Client: The target is tetratricopeptide repeat protein 32-like isoform X3 from Schistocerca.

Target sequence: MTSTNERRQLEMELTDLIDAENLRGKDAALAYNNRGHLRYLQVNFDGAIEDYDKAIANDPDLAVAYYNRGTVFYRLGKFEDALTDMEQAVRLEAKNGEFAEGLTACLTKKNQVIAK

Starting minibinder: MKKKLTKKEKRKEFEKFVKRIAKILEKIDPKPGKAAFLLSNFYFFLRKRLGISKEEFKKFLKERFGDFFEKNPEVLEKFDKQ

Predicted structure:
């Protein structure tokens, strides 16, 4: 049994929780952010983005949701979209080193593309 | 349906989650980010169903699974950032 099967199991449990509970605000945002990340780890990038969008819609101040969505955009080569999200994550949590590293990575890639 | 649980019932439910956590932590792998993320999912369920705080959950993890976290110190660090 692989960790992939366990991620799918957790995704199903989160889906059941989202469907069964009337989650709102921060709890809804966290549930969607977590399912989005499980989808990302299973290489379901479209599903991950949809869930991160829902997380942000439920809590626009959830910095990690922007960081996670920016990571997906980065993996997709959408560096301008990734940069926008990483900037927002840093703006919301300026002292988070992981978000700052994500922003730096996006800036580096954007500059490499432009320098052609 | 959301139920109000007695203190004893909450303890029983918590122990059931502990068994699930133990099985996942015994998995072959590894990677600190993956482990931290799986723990964040269990914390979310424990918060919603039992009202446990993040600090209470971290204290429990250190007490019950101390050997794992001694071998994998990055896991709690990454969990705490989430």
């Amino acid at each position: 049994m692989t960790s992939t099967n366990e991620r799918r199991q957790l995704e199903m449990e989160l889906t059941d929780l989202i469907d069964a509970e009337n989650l709102r605000g921060k709890d809804a945002a966290l549930a969607y952010n977590n399912r989005g990340h499980l989808r990302y780890l299973q290489v379901n990038f479209d599903g991950a983005i949809e869930d991160y969008d829902k997380a942000i819609a439920n809590d626009p101040d959830l910095a990690v949701a922007y960081y996670n969505r920016g990571t997906v955009f980065y993996r997709l080569g959408k560096f301008e979209d990734a940069l926008t999200d990483m900037e927002q994550a840093v703006r919301l949590e300026a002292k988070n080193g992981e978000f700052a590293e994500g922003l730096t990575a996006c800036l580096t890639k954007k500059n490499q593309v432009i320098a052609k | 349906m959301k139920k109000k649980l007695t203190k004893k019932e909450k303890r029983k439910e918590f122990e059931k989650f502990v068994k699930r956590i133990a099985k996942i932590l015994e998995k072959i792998d590894p990677k600190p980010g993956k482990a931290a993320f799986l723990l964040s999912n269990f914390y979310f369920f424990l918060r919603k169903r039992l009202g446990i705080s993040k600090e209470e959950f971290k204290k429990f993890l250190k007490e019950r699974f101390g050997d794992f976290f001694e071998k994998n110190p990055e896991v709690l660090e990454k969990f705490d950032k989430q």

Consultant: Every structure and binding outcome here is a prediction drawn from a computed model, not a measurement.

Client: What does the binder mutation K48I do?

Consultant: It is predicted to stabilize the complex greatly and becomes the reference. Lys48, on the binder's second helix, forms a salt bridge with the target's Asp27. Ile48 gives that up but lies against Leu17, Glu21, Leu23 and Asp27, while binder Arg49 also reaches Leu17. Covering those leucines probably outweighs the lost charge pair.

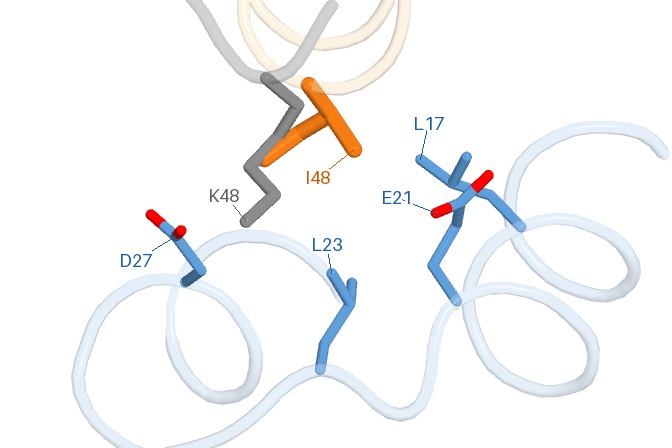
K48I, with the old side chain gray, the new one orange, and target Leu17, Glu21, Leu23 and Asp27 blue. Here and below, any dashes link polar atoms that lie close in one sampled model; the text goes by what most predictions agree on, which may be fewer bonds.

Client: What about L25F, on the first helix?

Consultant: It ranks about level with the reference and is dropped. Neither side chain keeps steady contact with the target, though binder Asn41 now meets target Asn34.

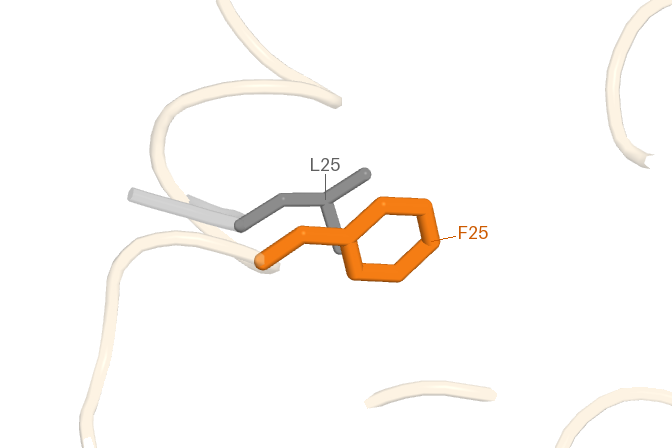
L25F, with no target residue near enough to draw.

Client: And F44Y, on the second helix?

Consultant: This mutant ranks far lower. Phe44 nestles among the target's Leu14, Leu17, Leu23, Leu30 and Ala31. A hydroxyl may be costly in such nonpolar surroundings, but the mutant's placement is too uncertain to confirm that.

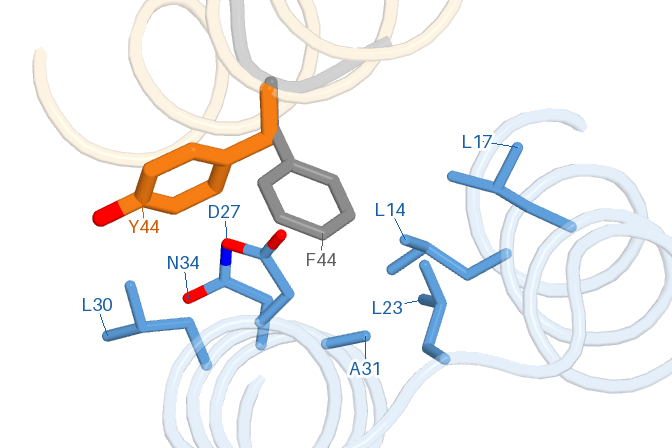
F44Y beside target Leu14, Leu17, Leu23, Leu30 and Ala31.

Client: How does R20Q+F37L+F44Y fare?

Consultant: It is predicted to destabilize the complex severely, and no reliable binding arrangement emerges. In the reference, Arg20 on the first helix pairs with target Glu6 and Glu13, while Phe37 on the second rests against Asn34, His37, Leu38 and Leu41. F44Y alone already ranks far lower, so the cost of the other two is unknown.

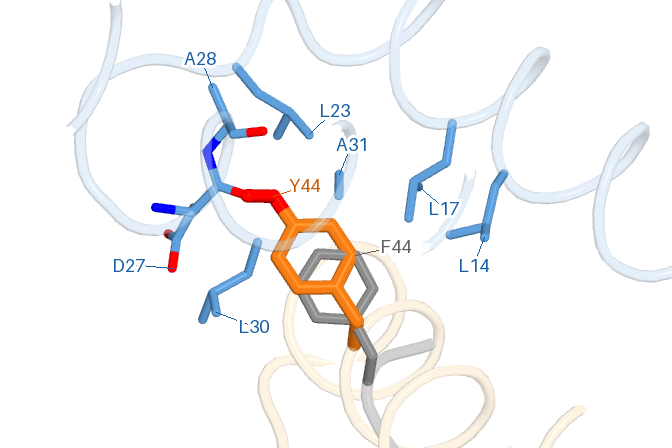
F44Y from this mutant, near target Leu14, Leu17, Leu30 and Ala31.

Client: What happens with K34E?

Consultant: It ranks higher and joins K48I in the reference. Lys34, on the second helix, puts a positive charge near the target's Arg7. Glu34 forms a salt bridge there and a hydrogen bond to Ser3, which plausibly helps in this background.

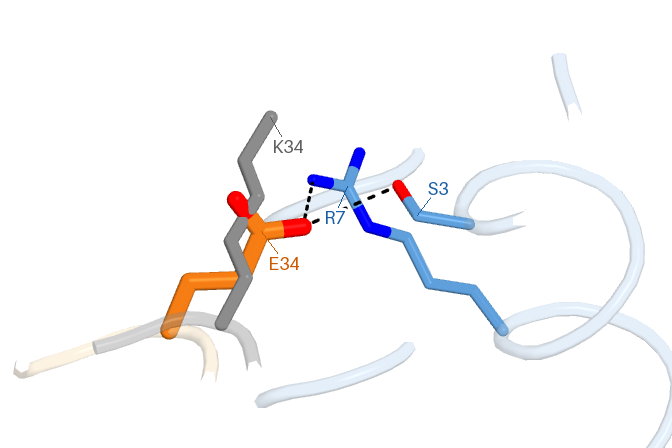
K34E with target Ser3 and Arg7.

Client: And R20N+E34F+F37G?

Consultant: The mutant falls far lower, with no dependable docked structure. It removes the charges that pair with target Glu6, Glu13 and Arg7, along with the ring facing Leu38 and Leu41. Glycine can also weaken a helix. No single mutation can take the blame.

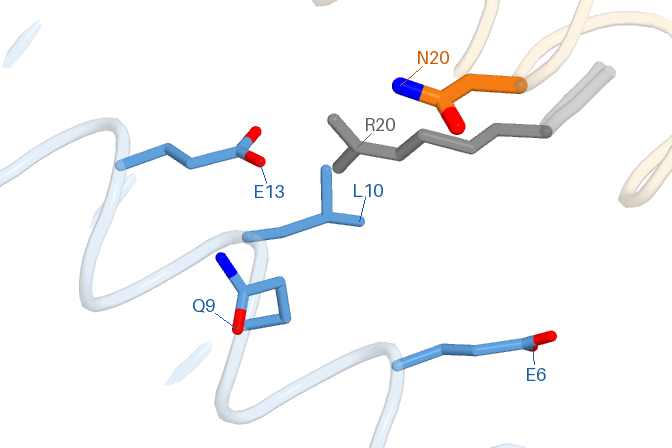
R20N near target Glu6, Gln9, Leu10 and Glu13.

Client: Does K2Y change anything?

Consultant: Predicted stability is essentially unchanged, so Lys2 stays. From its loop it only grazes the target's Glu21. Tyr2 makes fuller contact, but that seems to add little.

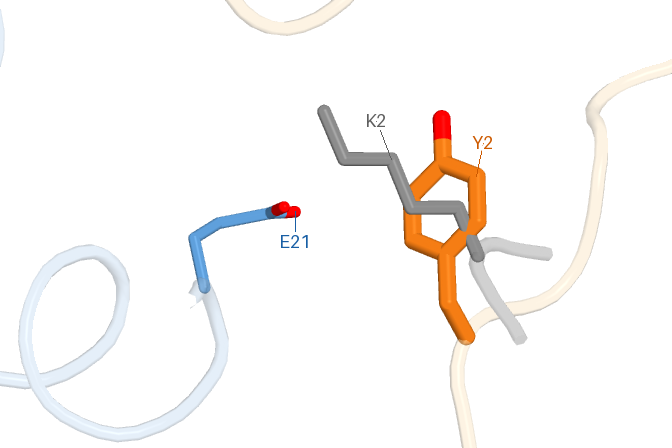
K2Y beside target Glu21.

Client: What about I24K+F44K+F45V?

Consultant: Together they are predicted to destabilize the complex sharply, leaving its geometry uncertain. In the reference, Ile24 touches target Glu6, Phe44 sits among leucines, and Phe45 covers Leu10, Glu13, Leu14 and Leu17. Burying a lysine while shrinking its neighbor is a likely problem, though the effects cannot be separated.

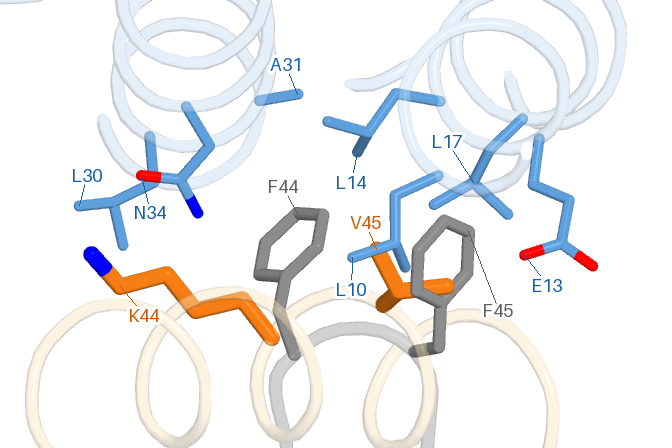
F44K and F45V, overlaid on the earlier design's pose, with target Leu10, Leu14, Leu17 and Leu30.

Client: How does F44Y do now that the reference carries Glu34?

Consultant: It ranks lower here too, by a smaller margin. Tyr44 keeps the contacts with target Leu14, Leu17, Leu30 and Ala31 and hydrogen-bonds to the backbone of Asp27, but binder Arg49 loses Leu17. The new bond apparently does not repay the cost of accommodating a hydroxyl.

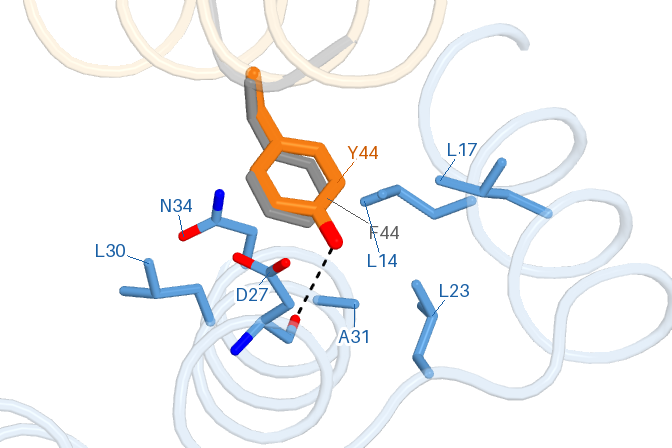
F44Y with target Leu14, Leu17, Asp27, Leu30 and Ala31.

Client: And K27R+E34R+F44Q?

Consultant: That combination ranks far lower. Arg27 hydrogen-bonds to target Thr2, and Gln44 to Asn34 and the Asp27 backbone. However, Gln44 leaves Leu14 and Leu17, Arg34 faces the like-charged Arg7, and binder Phe37 and Phe45 lose Leu41 and Leu10, respectively. The polar gains may be a poor trade for that nonpolar contact.

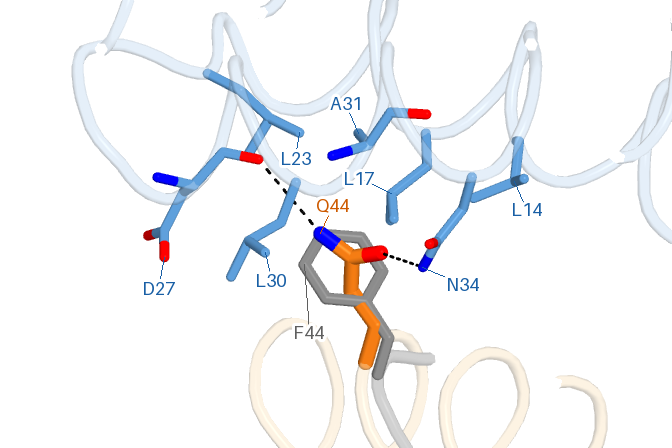
F44Q among target Leu14, Leu17, Asp27, Leu30, Ala31 and Asn34.

Client: What does K27E do?

Consultant: It is predicted to stabilize the complex and is carried forward. Lys27, on the first helix, just brushes the target's Ser3, whereas Glu27 hydrogen-bonds to Thr2. That may secure the start of the target's helix, although other contacts shift too, with binder Phe42 losing Glu6.

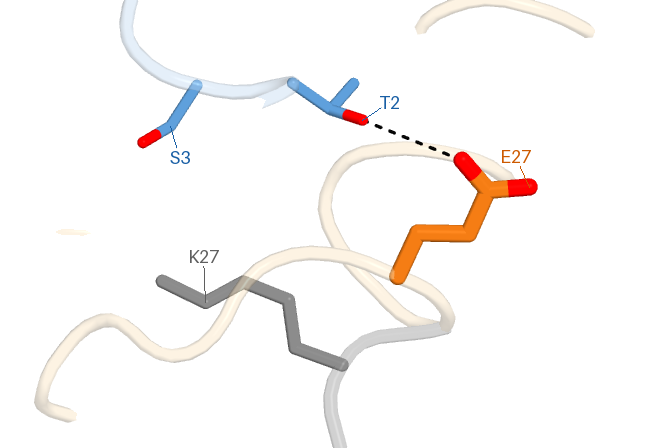
K27E with target Thr2 and Ser3.

Client: And R20V?

Consultant: A large destabilization is predicted. Arg20 lies along target Glu6 and Gln9 and forms salt bridges with Glu6 and Glu13, while the short, uncharged Val20 hardly reaches Leu10. Binder Lys16 picks up Glu13, but the contacts with Thr2 disappear. This acidic patch appears to need arginine's reach and charge.

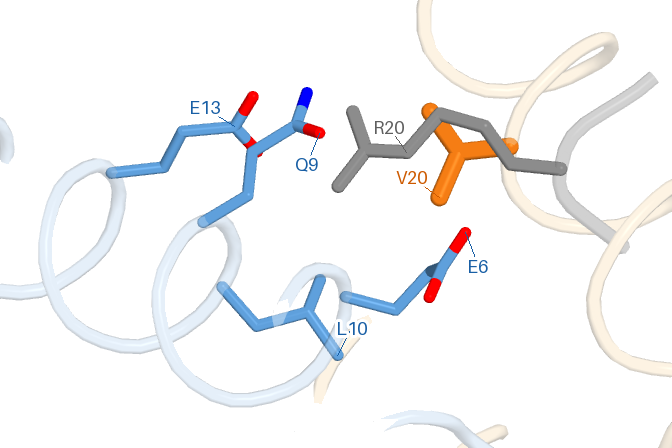
R20V with target Glu6, Gln9, Leu10 and Glu13.

Client: How does F44I compare?

Consultant: It ranks lower. Ile44 retains target Leu30 and Ala31 and adds Asn34, but misses Leu14 and Leu17. Binder Ser40 and Asn41 gain hydrogen bonds to Asn34, while the first helix loses Thr2. Isoleucine is nonpolar, so its shape, branched close to the backbone, may be the difficulty.

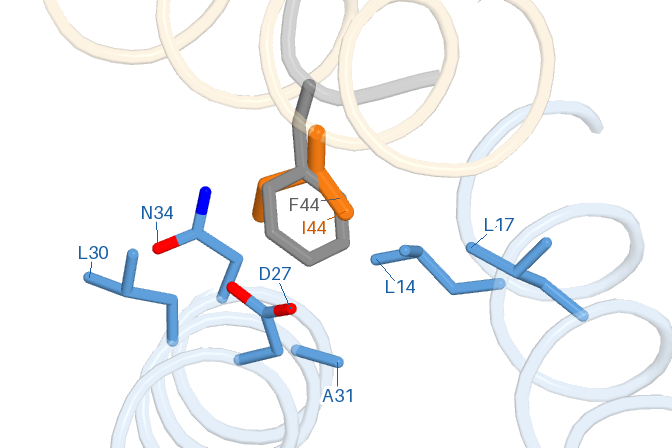
F44I with target Leu14, Leu17, Leu30, Ala31 and Asn34.

Client: What about K31E+F45I+R47Y?

Consultant: This mutant ranks higher and becomes the reference. On the second helix, Tyr47 replaces a salt bridge to target Asp27 with a hydrogen bond and close packing. Ile45 only skims the surface Phe45 covers, and loop position 31 has no steady contact before or after. Binder Asn41 gains a hydrogen bond to target Asn34. Tyr47 could be helping, but no mutant isolates it.

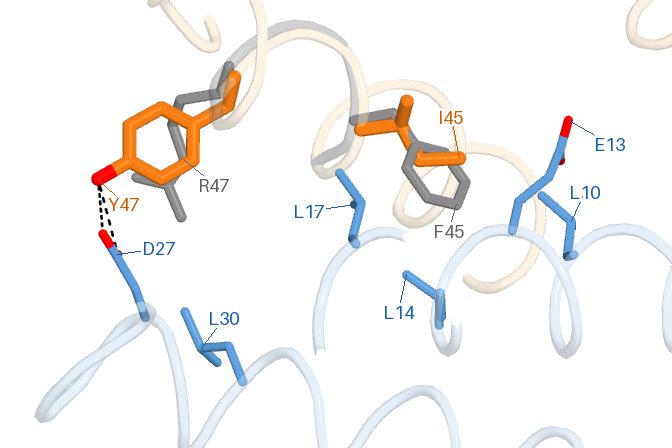
F45I and R47Y with target Leu10, Glu13, Leu14, Leu17 and Asp27.

Client: And F44L?

Consultant: Its rank hardly moves, so Phe44 stays. Leu44 trades target Leu14 and Leu17 for Asn34, and binder Tyr47 and Ile48 lose Asp27. Binder Ile45 now settles against Leu14, perhaps compensating. Ile44 makes the same contacts as Leu44 yet ranks lower in its own background, so those contacts alone don't explain the difference.

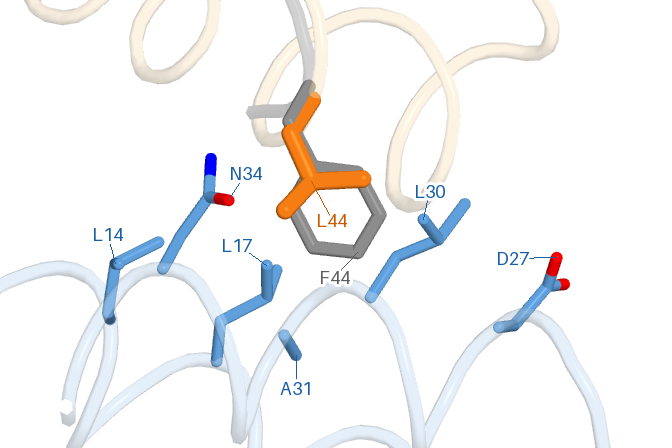
F44L with target Leu14, Leu17, Asp27, Leu30, Ala31 and Asn34.

Client: What does E34K do?

Consultant: It leaves predicted stability about the same, and Glu34 is kept. The salt bridge to target Arg7 gives way to like charges side by side, so the contacts don't account for the tie. Glu34 has no Ser3 hydrogen bond in this reference, which might be why it matters less than before.

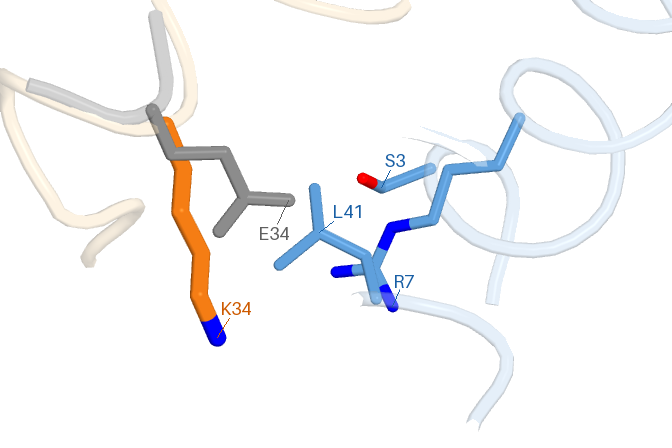
E34K with target Ser3, Arg7 and Leu41.

Client: Which design comes out best overall?

Consultant: The one carrying K27E+K31E+K34E+F45I+R47Y+K48I. It ranks far higher than the start, and its interface is predicted with confidence.

Final sequence: MKKKLTKKEKRKEFEKFVKRIAKILEEIDPEPGEAAFLLSNFYFILYIRLGISKEEFKKFLKERFGDFFEKNPEVLEKFDKQ

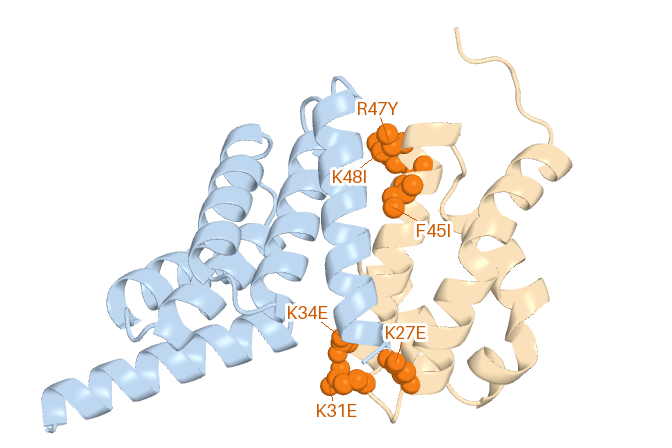
The final complex, with the target pale blue, the binder pale orange and the mutated side chains as orange spheres.

Client: So what does this target want from a binder?

Consultant: The predictions favor nonpolar side chains from the binder's second helix against the target's leucines: Ile48 by Leu17 and Leu23, and Phe44 among Leu14, Leu17, Leu30 and Ala31. Leucine can serve at 44 in the final background. Phe37 covers Leu38 and Leu41, though it is never changed alone.

Around that core, they favor Arg20 against the target's Glu6 and Glu13, and Glu27 bonding to Thr2. Glu34 opposite Arg7 helps in one background and is dispensable in another. Tyr47 and Ile45 are supported only together with Glu31.

They argue against tyrosine or isoleucine at 44, probably against polar or charged residues there generally, and against a short, uncharged side chain at 20. Extra bulk at binder positions 2 and 25 brings no predicted gain.